Researcher: How does a nanobody grip a mostly helical surface where small and greasy side chains lie among charged ones? It has to cover the hydrocarbon without burying polar groups that have no partner. The target is a hemerythrin-like domain-containing protein from Thermodesulfobacterium geofontis.

The target sequence is: MRFFNWDENLATGIPECDLQHKKLINMFNAIYDSIRLNIDKKALKEALDSLIDYFDKHFAFEEKLMEKYQYPEINIHREEHKNFKEALNKILQNPNEEINFLEVLKFFKNWWFNHILTMDKKYGPFLEAKMKK

The starting nanobody is: EVQLVESGGGQVETGGSLRLSCQASGSTSGIGLTAWFRQRPGKEREFVATIYVDIGLTTYGSSVKGRFTISRDNAKSTVYLQMNSLKPEDTAVYYCYASDEDSESWGQGTQVTVSS

A model of the two together, with the target as the first chain:
């Protein structure tokens, strides 16, 4: 059973964005499996850091695309990306708590699932129309 | 369902090298994690190395880091474990693991014996 399932309801309709979303889902599932297998905490941290790095690149790709085609709500979308990164950073860098990898992964998954449905899908029709020109 | 077959085990002297192979067959779509584990005599199964297929990230157990290298040949659906500078403590049955979209699979194991 997959920790995070791709569902057609998640599709933005922009092929490269959907491809990156599917890669991220695969990374979530691989890290979840690593947690279940009790892989060393140092190795789990490397995997989580790699997931975060890919998200940064993915957000930059989305923002660049939205900027290129002058998506009207780009500022709201950028702010949501920024707020999430700040929240995640606080969780990971809290000096009073050990990292609970499963809880961090669940938080990350739940936020991102909602982000796709409420924000990424909004840019799909707009960008699709502009990119056909 | 993925089926895994390990090979390449055997006997080698301290300081020697071996390369293990894990060939996947059946449905391999959506494989995200592949790993090697080992079970040393009288011990519980322990993590050796992982590869996160979509990004190629590799991670290692502390006792093997710097000596072992995990890699994948996507065209052959094969994962390798290159083991260098082998020590008697590396004597174990080595198991290949893979997870995919619907299931997880373990190989049957291959014996590695490092003599002093």
């Amino acid at each position: 059973m997959r920790f995070f399932n791709w569902d057609e309801n998640l599709a933005t309709g922009i092929p490269e964005c959907d491809l990156q979303h599917k890669k991220l889902i695969n990374m979530f599932n691989a890290i979840y499996d690593s947690i279940r297998l009790n892989i060393d905490k140092k190795a789990l941290k490397e995997a989580l850091d790699s997931l975060i790095d890919y998200f940064d690149k993915h957000f930059a790709f989305e923002e660049k695309l939205m900027e290129k085609y002058q998506y009207p709500e780009i500022n709201i979308h950028r702010e949501e990306h920024k707020n999430f990164k700040e929240a995640l950073n606080k969780i990971l860098q809290n000096p009073n708590e050990e990292i609970n990898f499963l809880e961090v992964l669940k938080f990350f998954k739940n936020w991102w699932f909602n982000h796709i449905l409420t924000m990424d899908k909004k840019y799909g029709p707009f960008l699709e129309a502009k990119m056909k020109k | 369902e993925v089926q895994l077959v390990e090979s390449g085990g055997g006997q080698v002297e301290t300081g020697g090298s071996l390369r293990l192979s894990c060939q996947a067959s059946g449905s391999t779509s959506g494989i995200g994690l592949t790993a090697w584990f080992r079970q040393r005599p009288g011990k519980e199964r322990e993590f050796v190395a992982t590869i996160y297929v979509d990004i190629g990230l590799t991670t290692y157990g502390s006792s093997v880091k710097g000596r072992f290298t995990i890699s994948r040949d996507n065209a052959k659906s094969t994962v390798y474990l290159q083991m260098n500078s082998l020590k008697p403590e590396d004597t174990a049955v080595y198991y290949c693991y893979a997870s995919d979209e619907d299931s997880e699979s373990w190989g049957q194991g291959t014996q590695v014996t490092v003599s002093s």

Modeller: All the structures and outcomes here are computed by prediction, and none is measured. Numbering runs sequentially along each chain, without an antibody scheme. Every substitution is in the binder and is judged against the running best.

Researcher: Take L33R in CDR1. The leucine rests against the target's A30 and D33. What does arginine do there?

Modeller: The calculation strongly disfavors it, and the leucine stays. No reliable binding arrangement emerges, so there are no new contacts to read. Pairing with the target's D33 looks plausible on paper, but a long, charged side chain probably fits poorly where leucine covers an alanine.

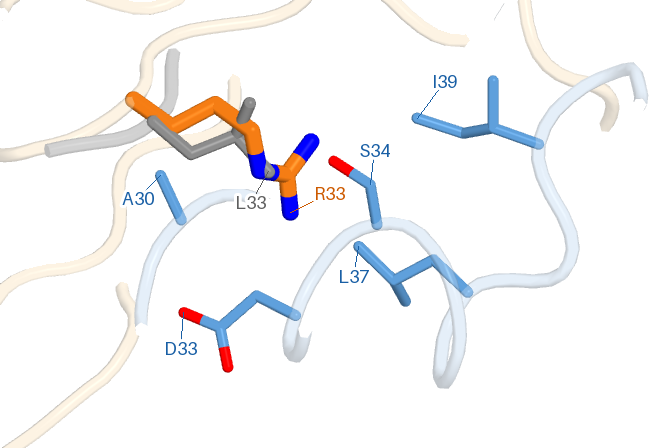
L33R beside target A30, D33, S34, L37 and I39, with the old side chain gray, the new one orange and target residues blue. Each close-up shows one of several predicted models, with close polar atoms joined by dashes; the text counts only contacts that most of the models share.

Researcher: What about L57I in CDR2, where the leucine touches the target's A47?

Modeller: Computed binding goes down, so it is dropped. Isoleucine meets the target's S50 instead of A47. Branching nearer the backbone may draw the side chain off the alanine in this version of the loop.

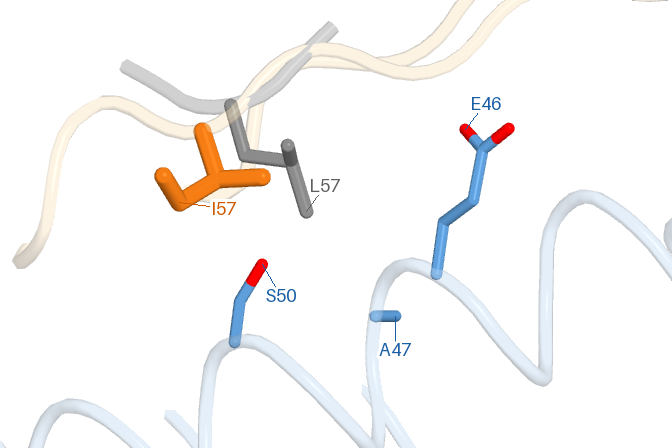
L57I with target E46, A47 and S50.

Researcher: Y52, also in CDR2, lies against the target's A30, I31 and A47 and hydrogen-bonds to its S34. How does Y52L fare?

Modeller: It is expected to be a much weaker binder, and the complex cannot be placed with confidence. Leucine is greasy but has neither the flat ring nor the hydroxyl, and I infer that this spot needs one or both.

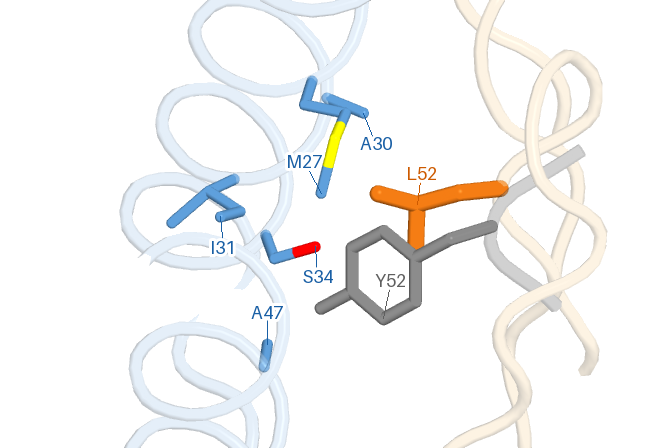
Y52L with target M27, A30, I31, S34 and A47.

Researcher: In CDR3, Y97 leans on the target's L37. What happens with Y97I?

Modeller: The modelled interaction gets weaker. Isoleucine still reaches L37, and the binder's S99 gains packing against the target's D33, but the binder's W106 loses L37. The tyrosine may help arrange its neighbours around that leucine.

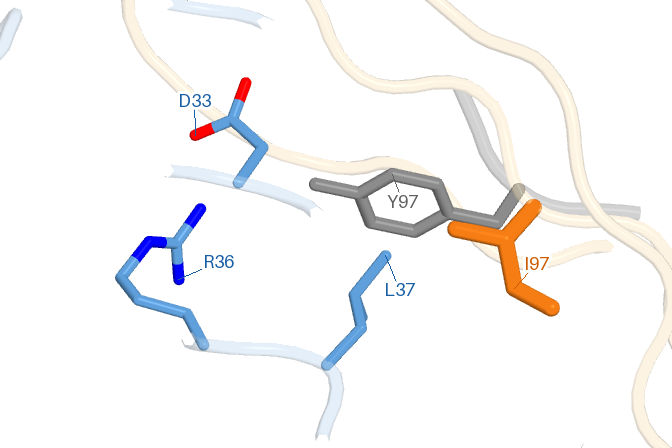
Y97I with target D33, R36 and L37.

Researcher: And D100E, in the same loop? The aspartate only grazes the target's R2.

Modeller: Computed binding is essentially unchanged. Glutamate finds no lasting partner, so the extra reach seems to buy nothing. A like-charge approach between the binder's K65 and the target's K42 disappears without evident benefit. The starting design remains the running best.

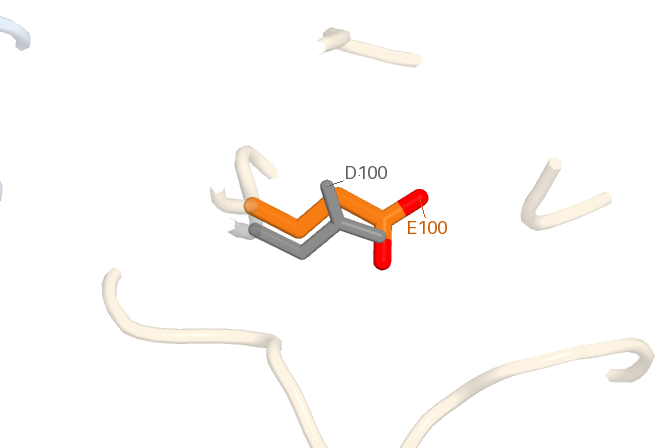
D100E, with no target residue near enough to be drawn.

Researcher: Y52W changes the ring that meets the target's A30, I31, S34 and A47. What is the verdict?

Modeller: It underperforms badly in silico, with no dependable docked structure. Tryptophan is bulkier and lacks the hydroxyl. Taken with the leucine result, this suggests the site suits tyrosine's particular shape and hydrogen bonding, though the trials don't separate the two.

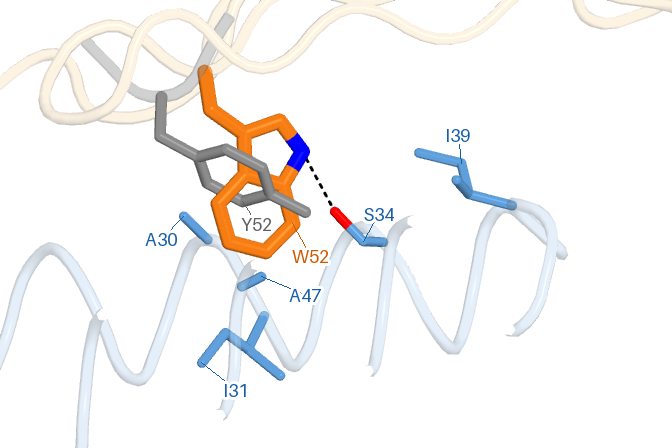
Y52W with target A30, I31, S34, I39 and A47.

Researcher: How about Y97W, replacing the tyrosine that sits against the target's L37?

Modeller: The modelled interaction gets far weaker, and tyrosine stays. Tryptophan keeps L37 and also reaches the target's D33, so the contacts alone don't explain the loss. The larger ring may crowd the interface or shield that aspartate from water.

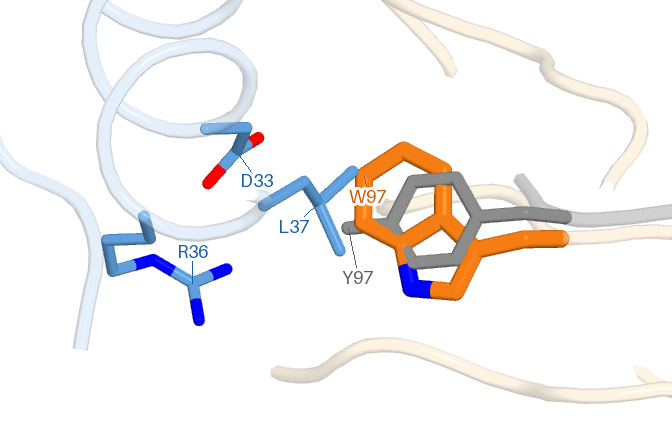
Y97W with target D33, R36 and L37.

Researcher: D102 in CDR3 just brushes the target's R2. What does D102G give?

Modeller: The calculation has no real preference, and it isn't kept. Glycine only skims the target's M1 and R2. The aspartate apparently contributes little at this edge.

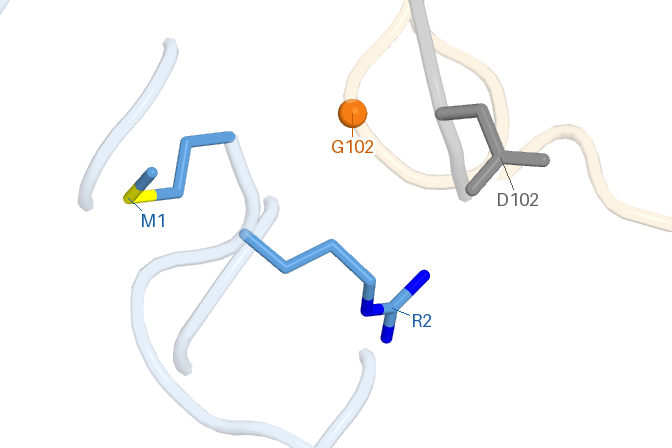
D102G with target M1 and R2.

Researcher: I55 in CDR2 contacts the target's M27 and Y54. What comes of I55L?

Modeller: It outperforms the start in silico and becomes the running best. Leucine keeps M27 and exchanges Y54 for the target's S50. The binder's D54 now also meets M27, its L57 meets the target's E46, and its K65 is no longer close to the target's K42. With size and greasiness unchanged, moving the branch outward probably lets the loop settle better against the helices.

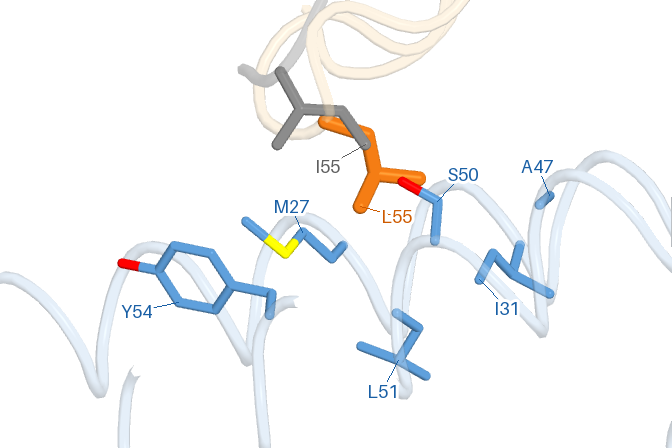
I55L with target M27, I31, A47, S50, L51 and Y54.

Researcher: With I55L in place, the backbone of D100 hydrogen-bonds to the target's R2. What does D100T do?

Modeller: Computed binding goes up, and the substitution is carried forward. Yet threonine makes only glancing contact with R2, and the binder's D54 loses its hydrogen bond to the target's N26. The contacts don't account for the gain. Since glutamate made no difference earlier, losing the charge or adding a branch may help shape CDR3, but that is conjecture.

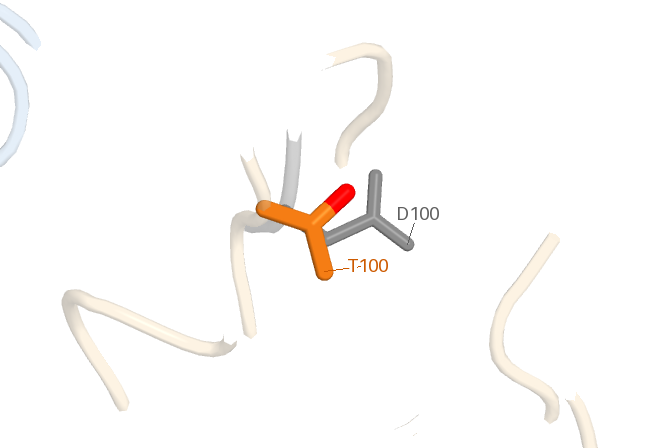
D100T, with no target residue within drawing range.

Researcher: G32 in CDR1 hardly reaches the target's A30. How does G32I compare with the design carrying I55L+D100T?

Modeller: The modelled interaction gets stronger, making this the running best. Isoleucine lies across the target's N26, N29 and A30, and the binder's D54 regains its hydrogen bond to N26, although its E101 gives up packing and a backbone hydrogen bond with the target's R2. The new side chain likely covers helix surface that glycine leaves bare. Even asparagines offer carbon atoms to rest against.

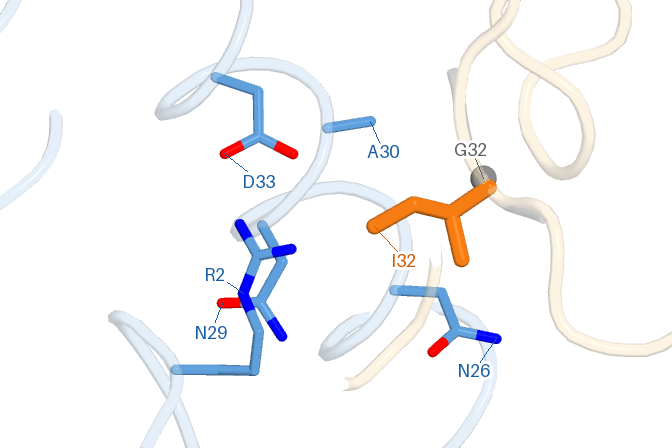
G32I with target R2, N26, N29, A30 and D33.

Researcher: What does L57I do on this background, where the leucine still touches the target's A47?

Modeller: Computed binding stays about level, so leucine is retained. Isoleucine now holds A47 as well as the target's S50. The binder's L55 picks up the target's I31 and L51, while its L33 loses the target's A30. Keeping A47 may be why the earlier penalty is absent: the same substitution can behave differently once its surroundings change.

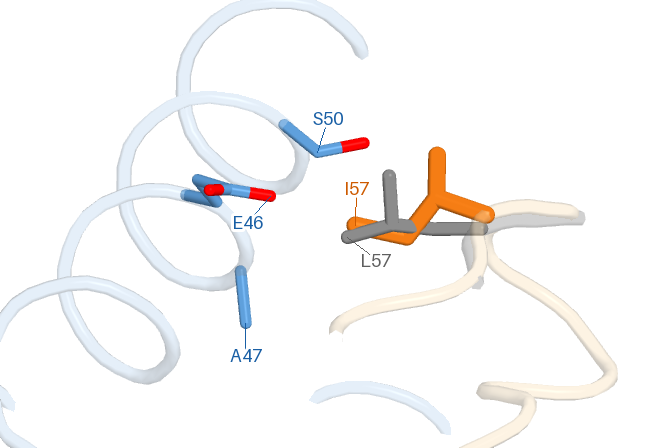
L57I on the updated background, with target E46, A47 and S50.

Researcher: And Y97V, at the tyrosine beside the target's L37?

Modeller: That is disfavored by the calculation and set aside. Valine still contacts L37, but the binder's W106 lets go of it, as with isoleucine, and the binder's Y52 loses the target's I31. New contacts from the binder's S99 to the target's D33, and from its E101 backbone to the target's R2, don't compensate. Smaller and larger replacements both lose ground, suggesting that tyrosine is about the size this space accepts.

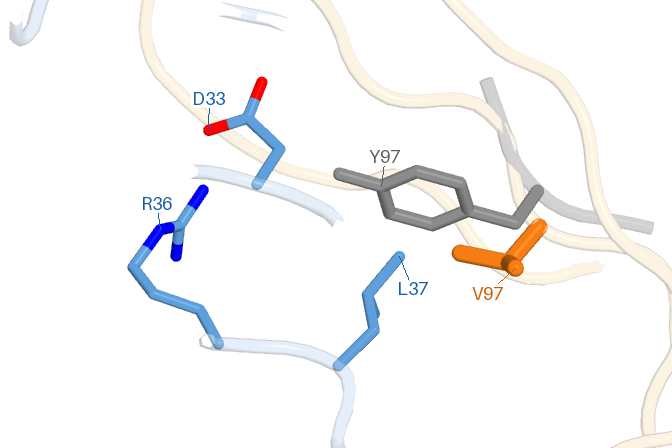
Y97V with target D33, R36 and L37.

Researcher: E101 in CDR3 now has only faint contact with the target's R2 and N26. What about E101S?

Modeller: It performs much like the running best in silico and is not adopted. Serine just grazes R2. The glutamate's charge seems to matter little in so loose an encounter.

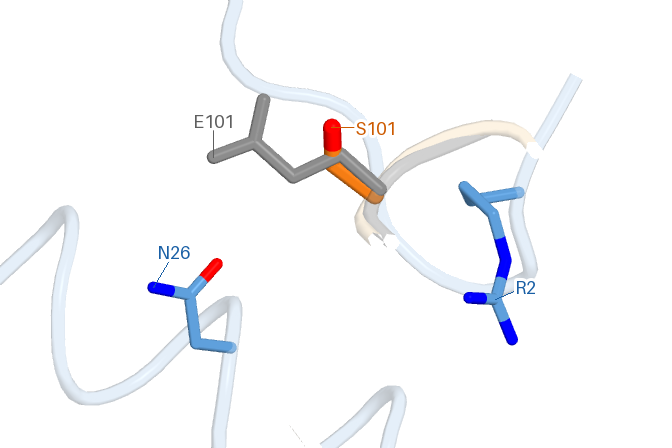
E101S with target R2 and N26.

Researcher: E104, also in CDR3, forms a salt bridge with the target's R36. What follows from E104S?

Modeller: The modelled interaction hardly shifts, and glutamate stays. Serine has no consistent contact with the target, so the bridge vanishes at little apparent cost. A charge pair open to water often gains little, because both partners are well solvated when apart.

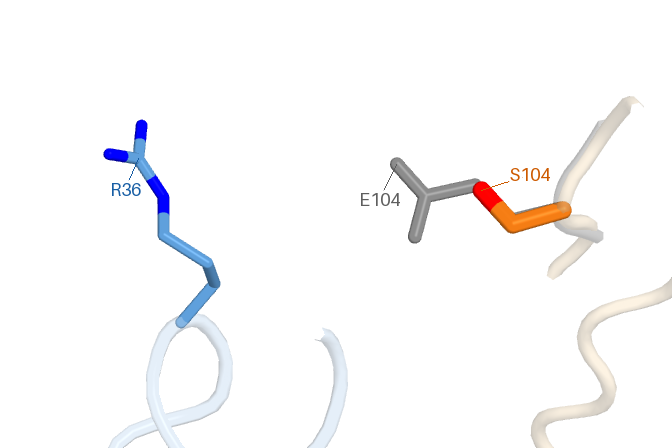
E104S with target R36.

Researcher: Which design comes out best overall?

Modeller: The one with G32I+I55L+D100T. It is expected to be a much stronger binder than the start, and its interface is predicted with confidence.

Its sequence is: EVQLVESGGGQVETGGSLRLSCQASGSTSGIILTAWFRQRPGKEREFVATIYVDLGLTTYGSSVKGRFTISRDNAKSTVYLQMNSLKPEDTAVYYCYASTEDSESWGQGTQVTVSS

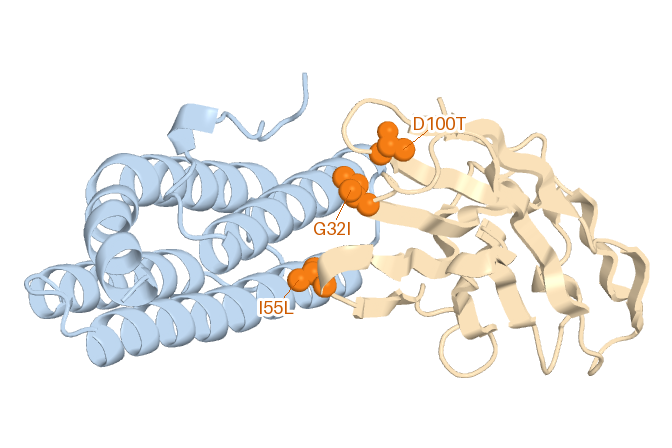
The whole final complex, with the target pale blue, the binder pale orange and the side chains that differ from the start as orange spheres.

Researcher: So what does this target want from a binder?

Modeller: The predictions favor closely fitted, uncharged side chains over the helices. At the centre, they favor tyrosine at binder position 52, covering the target's A30, I31 and A47 and hydrogen-bonding to its S34. Around it they prefer isoleucine at 32 over the target's N26, N29 and A30, and leucines at 33, 55 and 57, against its A30, M27 and A47 respectively. They also favor tyrosine at 97, which joins the binder's F37 and W106 around the target's L37, and threonine at 100, for unclear reasons.

The binder's D54 and S99 supply modelled hydrogen bonds to the target's N26 and D33, but neither is tested by substitution. The acidic side chains at binder positions 101, 102 and 104 each look dispensable. The calculations argue against arginine at 33, against exchanging either tyrosine for an aliphatic residue or tryptophan, and against assuming that an extra contact or a salt bridge means tighter binding.